A loop tyrosine, flanked by an aspartate and a leucine, is the landmark of the site addressed here on the bacterial peroxide stress protein YaaA. The binder is an antibody Fv. All structures and binding effects below are computed, with none measured.

Target sequence: MKKLLILSCGRRKRPNKGIIRAIDRYDGGWHRVVRKRVFSDDRIDDVDVVILSGRYGLISADYLIPYYEEQEPHRRLREKREEIHRSLRKLIETENYGEIYLLMGSEFKGVVDGAIPKSVDVVFCNGGYGEKMSHFIEWLHR

Starting design: VH: QVQLVQSGAELKKPGSSVKVSCKASGYTFKKDYINWVKQAPGQGLEWIGRIYLNGRGTHYNQDFKDKATLTVDKSTNTAYMELSSLRSEDTAVYYCARQDSSFFLDWGQGTLVTVSS VL: DIQMTQSPSTLSASVGDRVTITCKASENAHFGNSWYQQKPGKAPKLLIYGITYLQTGVPSRFSGSGSGTDFTLTISSLQPDDFATYYCGQDLLFISTFGQGTKVEVK

Here is the predicted structure of the unmutated complex.
């Protein structure tokens, strides 16, 4: 059964010109971890990766986006909450995910509250950075 | 230079199956998808699905979910599409295409599959 | 799935004409829009990606524009080599879709 990994966007972005993959554009701590542990590791091949973008809604990690500035990404995500819920519900129904991992700060978790059917296992670690990292790596290799 | 080379034309009877190959050369795949596209005679392009060449990730057009099965042989850099329960409506040219990010950058030459009694 | 409606279906034009082909997406498509050219008996070829970006080796007479749900391919001065069928493409959340195509033929 497929796994879905959901990241949030953030303020920090790589300055590359033109349009590049969203996972390469966003440059927060978790984006760097996912680039290394998922996209650069050929053993990881059963995980779909999407990003909550305040500007673009729910997008796949390989979706191309330009550089842009955003001071309040969480507020933008709240403004797009209804759109994100519609997209996420459709994605889950189409792809039949068994587990969804939320790799984000607790302040972003609320954006997806109520969008995921109770039949789907939602995985989230409330610990500090080190606990979140260990928890994520263990989940990724299950 | 990336090249996608597809297997040759196939003539099949209704009810049979066919497996079309798409061999990638000229680079080592990483996290790229191979997509499959149908073009019936005189018709437009219709997306079938995609497979992650270096793994098992697949996504299907719902219209083809029960018709097509996408697989890869990682050791030979070859993607495969199997069409089952062939009908005359499956007569088409089938293309493979490498997806670089969100776009179909490199295309195979096409494989004609003809289904007739 | 996202629906792509392309117009016109057929366009008759002469060398030197300005040609405009439109594509409308059923959902906001942002930067997932692309344009392909196909000649008879040949595989499609990418012309424009990300709405406005010209693929390497494509002549500058081709340009893309648009936003949201509405996208346009323009050929500023049609050349003999440009008589072909053109497809818009869209990628969103792991699903790809093509428009039905526009055949540009000799007037």
């Amino acid at each position: 059964m497929k796994k879905l990994l959901i990241l949030s966007c953030g303020r920090r972005k790589r300055p590359n010109k033109g349009i590049i993959r969203a996972i390469d554009r966003y440059d927060g701590g978790w984006h760097r971890v996912v680039r290394k542990r998922v996209f650069s590791d050929d053993r990881i091949d059963d995980v779909d990766v999407v990003i909550l973008s305040g500007r673009y809604g729910l997008i796949s990690a390989d979706y191309l986006i330009p550089y842009y500035e955003e001071q309040e990404p969480h507020r933008r995500l709240r403004e797009k909450r209804e759109e994100i819920h519609r997209s996420l519900r459709k994605l889950i129904e189409t792809e039949n995910y068994g587990e969804i991992y939320l790799l984000m700060g607790s302040e972003f978790k609320g954006v997806v509250d109520g969008a995921i059917p109770k039949s789907v296992d939602v995985v989230f670690c409330n610990g500090g950075y080190g606990e979140k990292m260990s928890h994520f790596i263990e989940w990724l290799h299950r | 230079q990336v090249q996608l080379v597809q297997s040759g034309a196939e003539l099949k009877k209704p009810g049979s199956s066919v497996k079309v190959s798409c061999k990638a050369s000229g680079y080592t795949f990483k996290k790229d998808y191979i997509n499959w596209v149908k073009q019936a005679p005189g018709q437009g392009l219709e997306w079938i699905g995609r497979i992650y060449l270096n793994g098992r990730g697949t996504h299907y057009n719902q219209d083809f979910k029960d018709k097509a099965t996408l697989t890869v042989d990682k050791s030979t850099n070859t993607a495969y599409m199997e069409l089952s329960s062939l009908r005359s409506e499956d007569t088409a040219v089938y293309y493979c295409a490498r997806q670089d990010s969100s776009f179909f950058l490199d295309w195979g030459q096409g494989t004609l599959v003809t289904v007739s009694s | 799935d996202i629906q792509m409606t392309q117009s016109p279906s057929t366009l008759s034009a002469s060398v030197g004409d300005r040609v405009t082909i439109t594509c409308k997406a059923s959902e906001n498509a942002h930067f997932g829009n692309s344009w392909y050219q196909q000649k008879p008996g040949k595989a499609p070829k990418l012309l424009i990606y990300g709405i406005t970006y010209l693929q390497t080796g494509v002549p500058s007479r081709f340009s893309g524009s648009g936003s949201g749900t509405d996208f346009t391919l323009t050929i500023s001065s049609l050349q003999p080599d440009d008589f072909a069928t053109y497809y818009c493409g869209q990628d969103l959340l792991f699903i790809s879709t093509f428009g039905q195509g526009t055949k540009v033929e000799v007037k």

Binder residues carry the prefix H: (heavy) or L: (light), and target residues have none. Numbering is sequential along each chain and follows no antibody scheme.

That tyrosine, Tyr63, makes backbone hydrogen bonds with CDR-L1. CDR-H3 rests against Leu64, CDR-L3 covers strand residues including Val50 and Leu58, and CDR-H2 faces Lys2, Asp42, Asp45 and Asp48. Each candidate is built on and compared with the baseline, the best design so far.

The first candidate is H:R56A + H:T58S + H:S101A. In CDR-H2, H:Arg56 grazes Asp45 and H:Thr58 makes a backbone hydrogen bond with Lys2, while H:Ser101 in CDR-H3 touches Leu64. The ranking is essentially unchanged, and the starting design remains the baseline. All these contacts survive, which suggests they depend little on the original side chains.

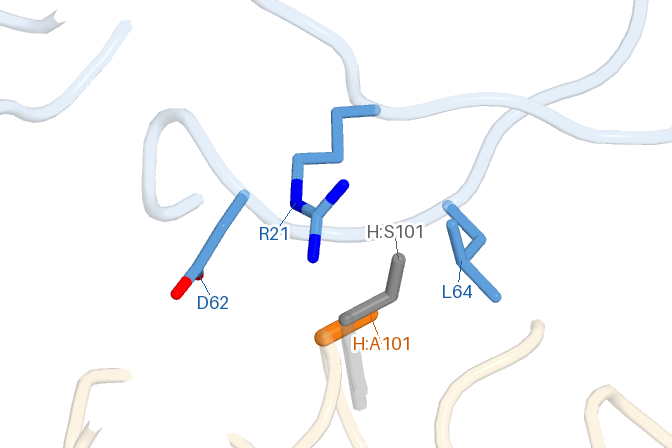
H:S101A near Arg21, Asp62 and Leu64, with the old side chain in gray, the new one in orange and target residues in blue. Here and below, any dashes link polar atoms that lie close in one sampled model; the text follows the consensus of the predictions, so the two can differ.

L:G50V + L:L93I + L:F94K alters CDR-L2, where L:Gly50 skims Ile19, and CDR-L3, where L:Leu93 meets Leu58 and Ile59 and L:Phe94 lies against Asp48, Val50, Ser60 and Leu91. The modelled interaction gets much weaker. The valine contacts Ile19 and Leu64 and the isoleucine additionally reaches Ser87 and Leu91, but the lysine leaves the phenylalanine's site for a salt bridge with Asp62. The pose shifts, and H:His59 loses its hydrogen bond to Asp48. Replacing a ring with a charge on this partly hydrophobic surface is a plausible cause.

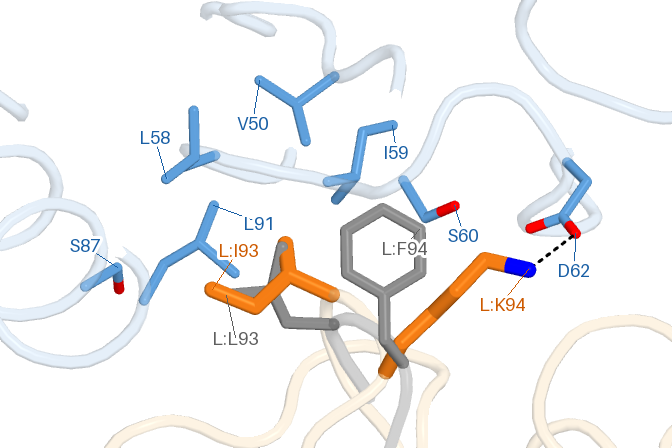
L:L93I and L:F94K with Val50, Leu58, Ile59, Ser60, Asp62, Ser87 and Leu91.

In H:G57N + L:H30Y, the original CDR-H2 glycine has only marginal contact with Asp45, and the CDR-L1 histidine sits against Tyr56 and Tyr63. This candidate ranks higher and becomes the baseline. H:Asn57 hydrogen-bonds to Lys2 and Asp48 and makes a backbone-to-backbone bond with Asp45, which also gains a salt bridge from H:Lys74. L:Tyr30 keeps both aromatic neighbours. An amide can donate and accept hydrogen bonds, which suits this mix of charges, although either mutation could account for the gain.

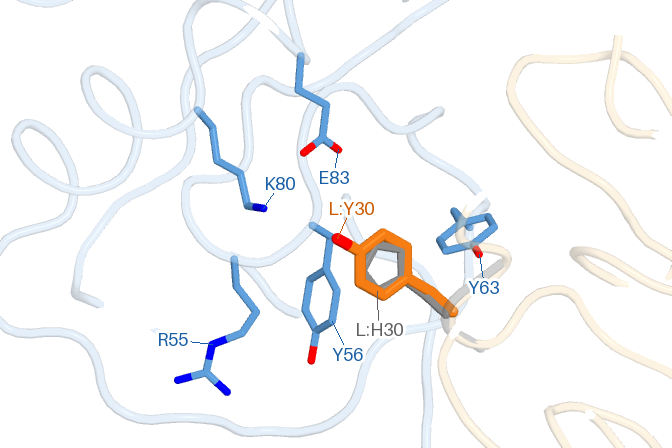
L:H30Y among Arg55, Tyr56, Tyr63, Lys80 and Glu83.

H:F103W + L:F94H exchanges the CDR-H3 ring on Leu64 and the CDR-L3 ring on Asp48, Val50, Ser60 and Leu91. The modelled interface deteriorates. Tryptophan adds Ile19, but histidine retains only Asp48 and Ser60, and a baseline salt bridge between H:Arg56 and Asp45 disappears. The smaller, more polar ring probably costs useful hydrophobic contact with Val50 and Leu91.

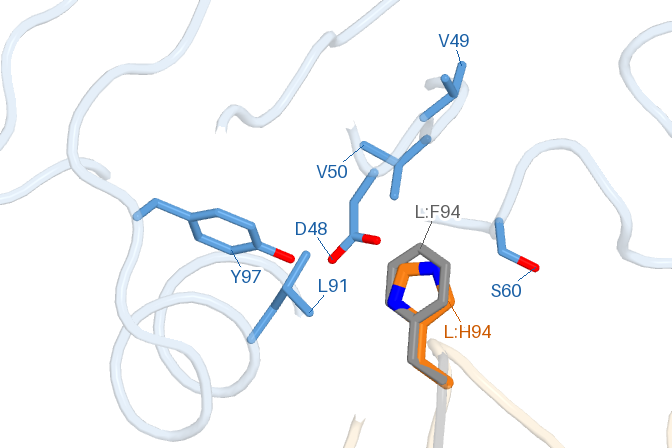
L:F94H with Asp48, Val49, Val50, Ser60, Leu91 and Tyr97.

The next candidate is H:N54D + H:G55L + L:F31R. Both CDR-H2 residues lie loosely by Asp45, with H:Asn54 also near Asp42. L:Phe31 contacts Tyr56 and Pro66 and makes a backbone hydrogen bond with Tyr63. By the model, the result is far less likely to bind. The arginine preserves those contacts and the leucine settles against Asp45, but H:Asp54 brings a negative charge close to Asp42, and Asp45 loses its salt bridges to H:Arg56 and H:Lys74. Repulsion at the acidic loop likely contributes, though the other mutations may share the cost.

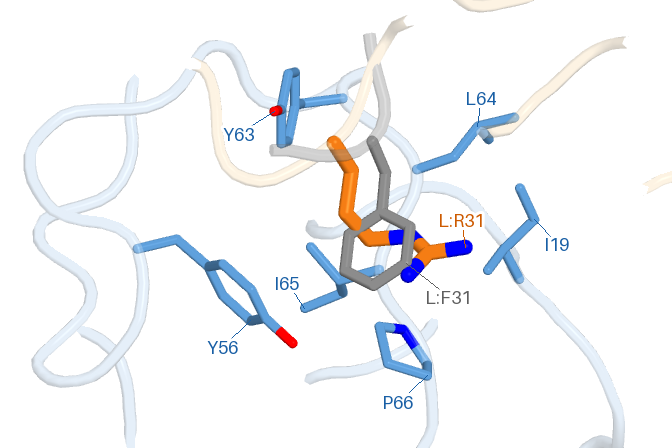
L:F31R beside Ile19, Tyr56, Tyr63, Leu64, Ile65 and Pro66.

L:L93I + L:F94Y makes conservative changes to the leucine on Leu58 and Ile59 and the phenylalanine spanning Asp48, Val50, Ser60 and Leu91. It ranks lower. Isoleucine trades Ile59 for Leu91, while tyrosine gives up Leu91 and hydrogen-bonds to the Val49 backbone. Further hydrogen bonds form from L:Tyr30 to Glu83 and between the L:Leu92 and Ser60 backbones. The original nonpolar fit appears to be worth more than these polar gains.

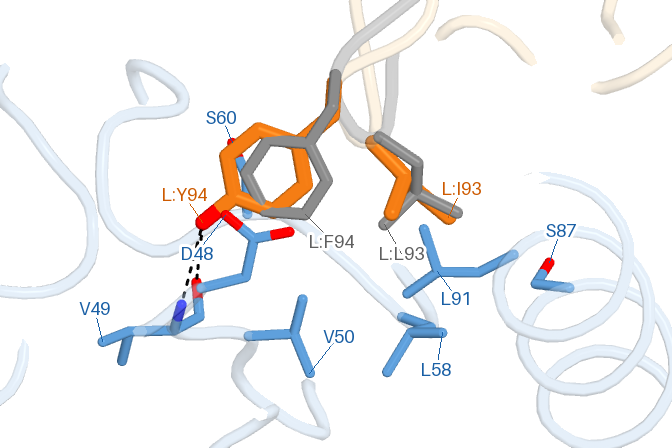
L:F94Y and L:L93I with Asp48, Val49, Val50, Leu58, Ser60, Ser87 and Leu91.

H:G55N + H:S101K replaces the glycine that brushes Asp45 and the serine against Leu64. The modelled interaction gets weaker. Asparagine contacts Ile44 and Asp45 and bonds to the Ile44 backbone, but lysine hardly reaches Leu64. The Asp45 salt bridges are lost again, and L:Asp91 comes close to the similarly charged Asp62. A side chain at H:55 may disturb the CDR-H2 loop, and lysine may be a poor partner for leucine.

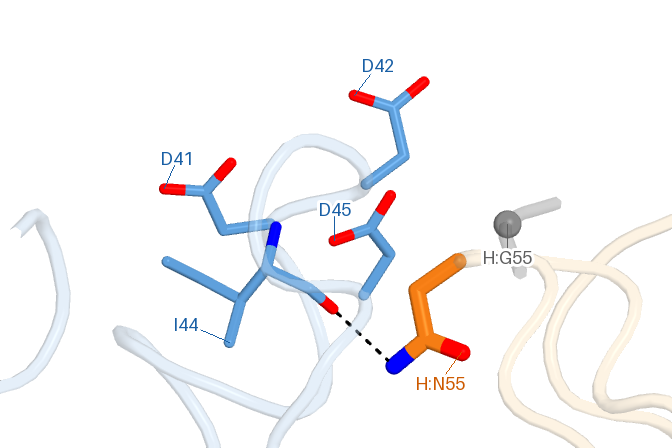
H:G55N next to Asp41, Asp42, Ile44 and Asp45.

H:G55H + L:L93F puts rings in place of the same glycine near Asp45 and the leucine on Leu58 and Ile59. Here the modelled interface deteriorates sharply. Histidine touches Asp42, Ile44 and Asp45 and bonds to the Ile44 backbone, and phenylalanine extends to the helix residues Ser87 and Leu91. The H:Lys74 salt bridge is lost. The broader contacts do not explain the drop, although crowding is possible at either position.

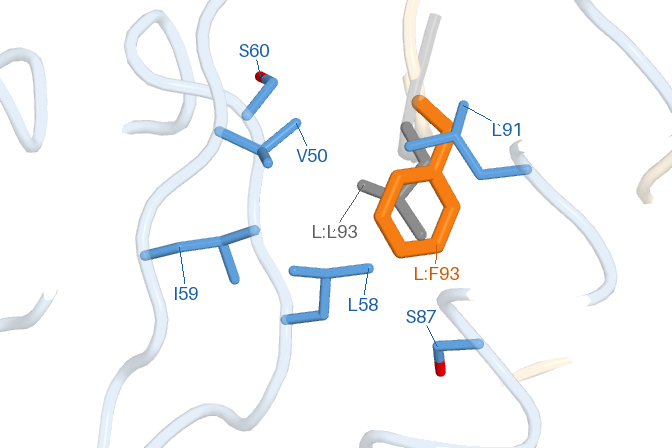
L:L93F with Val50, Leu58, Ile59, Ser60, Ser87 and Leu91.

L:Y53F + L:L93F combines that replacement on Leu58 and Ile59 with removal of a hydroxyl from the CDR-L2 tyrosine on Gly18 and Ile19. The candidate ranks far lower. L:Phe53 keeps its neighbours, whereas L:Phe93 touches Leu58 and Ser87 but loses Ile59, and the H:Lys74 salt bridge again disappears. Since both candidates carrying L:L93F fall steeply, the ring is probably too bulky between strand and helix, though it is never tested alone.

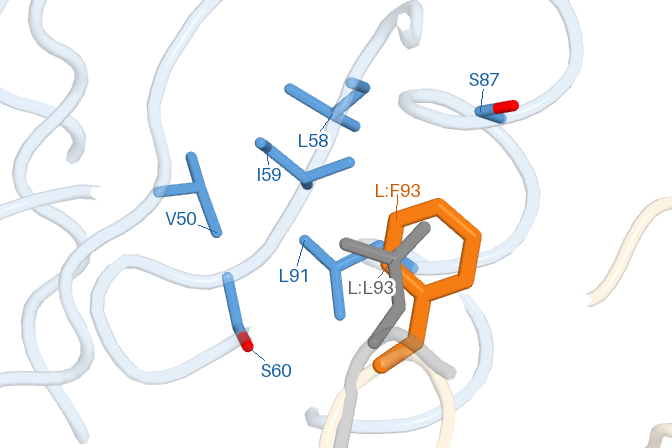
L:L93F amid Val50, Leu58, Ile59, Ser60, Ser87 and Leu91.

In H:R56A + H:S102I + L:N33L, the original arginine pairs with Asp45, the CDR-H3 serine only skirts Asp62, Tyr63 and Leu64, and the CDR-L1 asparagine has no lasting target contact. The design is more likely to bind, by the model, and becomes the baseline. H:Ile102 fits against that Asp62–Leu64 stretch, while L:Leu33 still has no consistent partner. H:Asn54 and H:Ser101 gain hydrogen bonds to the backbones of Asp42 and Asp62, respectively. The Asp45 salt bridges and the L:Phe31 bond to Tyr63 are lost. Better nonpolar filling by isoleucine is a likely, though not isolated, source of the gain, and the salt bridges appear dispensable.

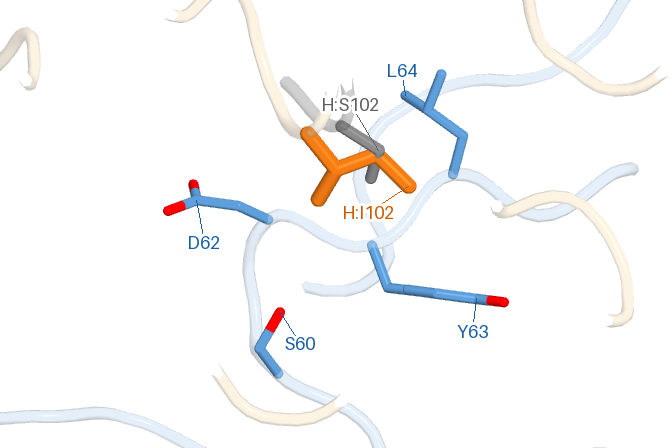
H:S102I with Ser60, Asp62, Tyr63 and Leu64.

L:A29I + L:L92M changes the CDR-L1 alanine that makes a backbone hydrogen bond with Tyr63 and the CDR-L3 leucine resting on that residue. The modelled interaction stays about as strong, and the baseline is kept. Both contacts persist, as is reasonable for a backbone bond and a swap between similar nonpolar residues. A salt bridge from L:Glu27 to Lys90 and a hydrogen bond from L:Tyr30 to Glu83 bring no net benefit.

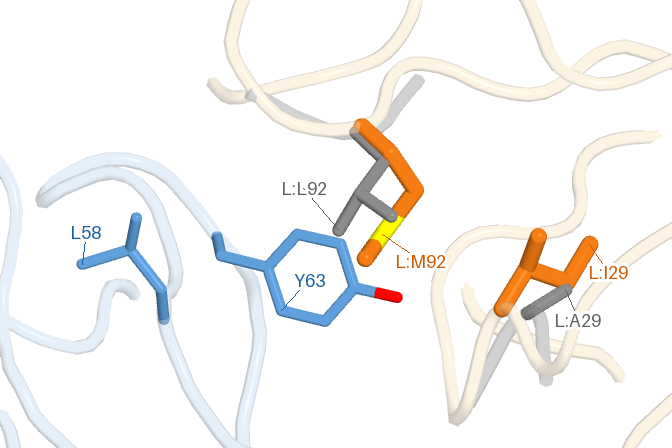
L:L92M and L:A29I near Leu58 and Tyr63.

H:S101A + H:F103Y alters CDR-H3 residues that both touch Leu64, with the serine also bonded to the Asp62 backbone. The candidate ranks level with the baseline and is not adopted. Alanine loses the bond but adds Arg21, and both replacements stay on Leu64. A small residue and an aromatic ring seem sufficient here, with or without hydroxyls.

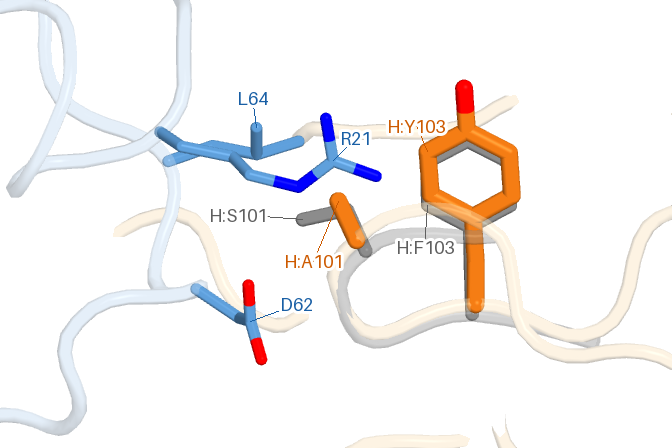
H:S101A and H:F103Y beside Arg21, Asp62 and Leu64.

H:K30S + H:N54S + L:I95R replaces a CDR-H1 lysine without a regular partner, the asparagine bonded to the Asp42 backbone, and a CDR-L3 isoleucine glancing off Thr94 and Glu95. The modelled interface holds steady, so the baseline stands. H:Ser30 grazes Asp41, H:Ser54 hydrogen-bonds to Asp45, and L:Arg95 contacts Thr94. H:Lys31 loses bonds to the Val38 and Asp41 backbones, while CDR-L1 gains bonds to Glu83 and Tyr63. These exchanges may simply cancel.

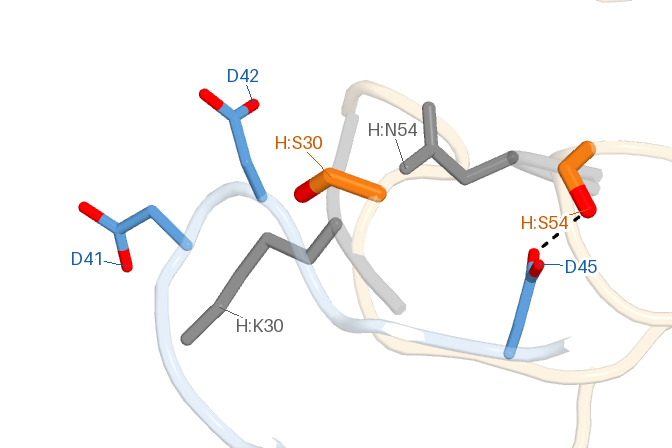
H:N54S and H:K30S with Asp41, Asp42 and Asp45.

L:A29I + L:F31K changes the alanine with the backbone bond to Tyr63 and the phenylalanine that now spans Ile19, Tyr56 and Pro66. The model makes this candidate less likely to bind. Isoleucine keeps the bond, but lysine retains only Pro66, and L:Tyr30 loses Tyr63. New contacts with Glu83, Thr94 and Glu95 do not compensate. Because L:A29I appeared earlier in a neutral candidate, losing the ring at L:31 is the likelier cause.

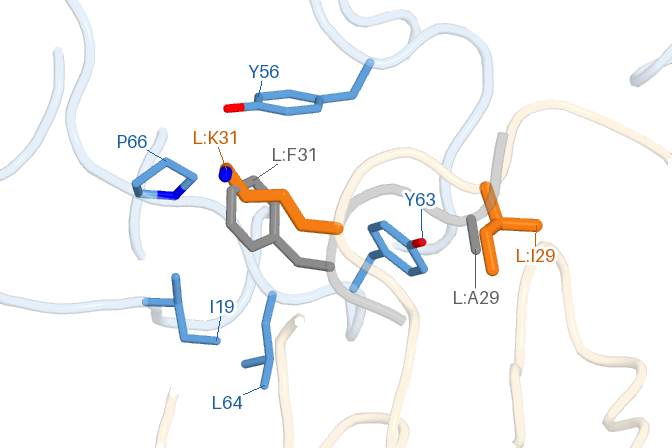
L:F31K and L:A29I with Ile19, Tyr56, Tyr63, Leu64 and Pro66.

The best design overall carries H:R56A + H:G57N + H:S102I + L:H30Y + L:N33L. It ranks higher than the starting design, and its interface is predicted with confidence.

Final design: VH: QVQLVQSGAELKKPGSSVKVSCKASGYTFKKDYINWVKQAPGQGLEWIGRIYLNGANTHYNQDFKDKATLTVDKSTNTAYMELSSLRSEDTAVYYCARQDSIFFLDWGQGTLVTVSS VL: DIQMTQSPSTLSASVGDRVTITCKASENAYFGLSWYQQKPGKAPKLLIYGITYLQTGVPSRFSGSGSGTDFTLTISSLQPDDFATYYCGQDLLFISTFGQGTKVEVK

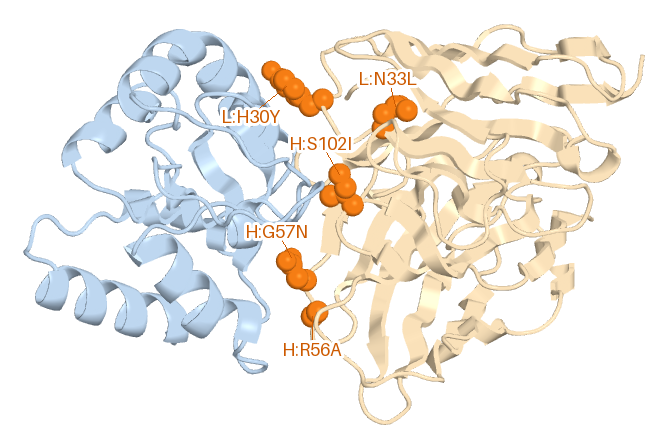
The whole final complex, with the target in pale blue, the binder in pale orange and side chains that differ from the start as orange spheres.

For this target, the predictions favor aromatic and nonpolar cover around Tyr63: tyrosine at L:30 against Tyr56 and Tyr63, phenylalanine at L:31 across Ile19, Tyr56 and Pro66, and isoleucine at H:102 along Asp62 to Leu64. Beside Leu64, they favor a small residue at H:101 and phenylalanine or tyrosine at H:103. The strand surface is best served by leucine at L:93 on Leu58 and Ile59 and phenylalanine at L:94 on Val50 and Leu91. The charged edge suits neutral hydrogen-bonding residues, with asparagine at H:57 linking Lys2 and Asp48, histidine at H:59, and asparagine or serine at H:54.

With the caveat that mutations were always tested in combination, the predictions argue against positive charges at L:31, L:94 or H:101, more polar rings at L:94, a bulky ring at L:93, a negative charge at H:54, and replacing the glycine at H:55. Extra hydrogen bonds or salt bridges do not appear to repay a poorer hydrophobic fit.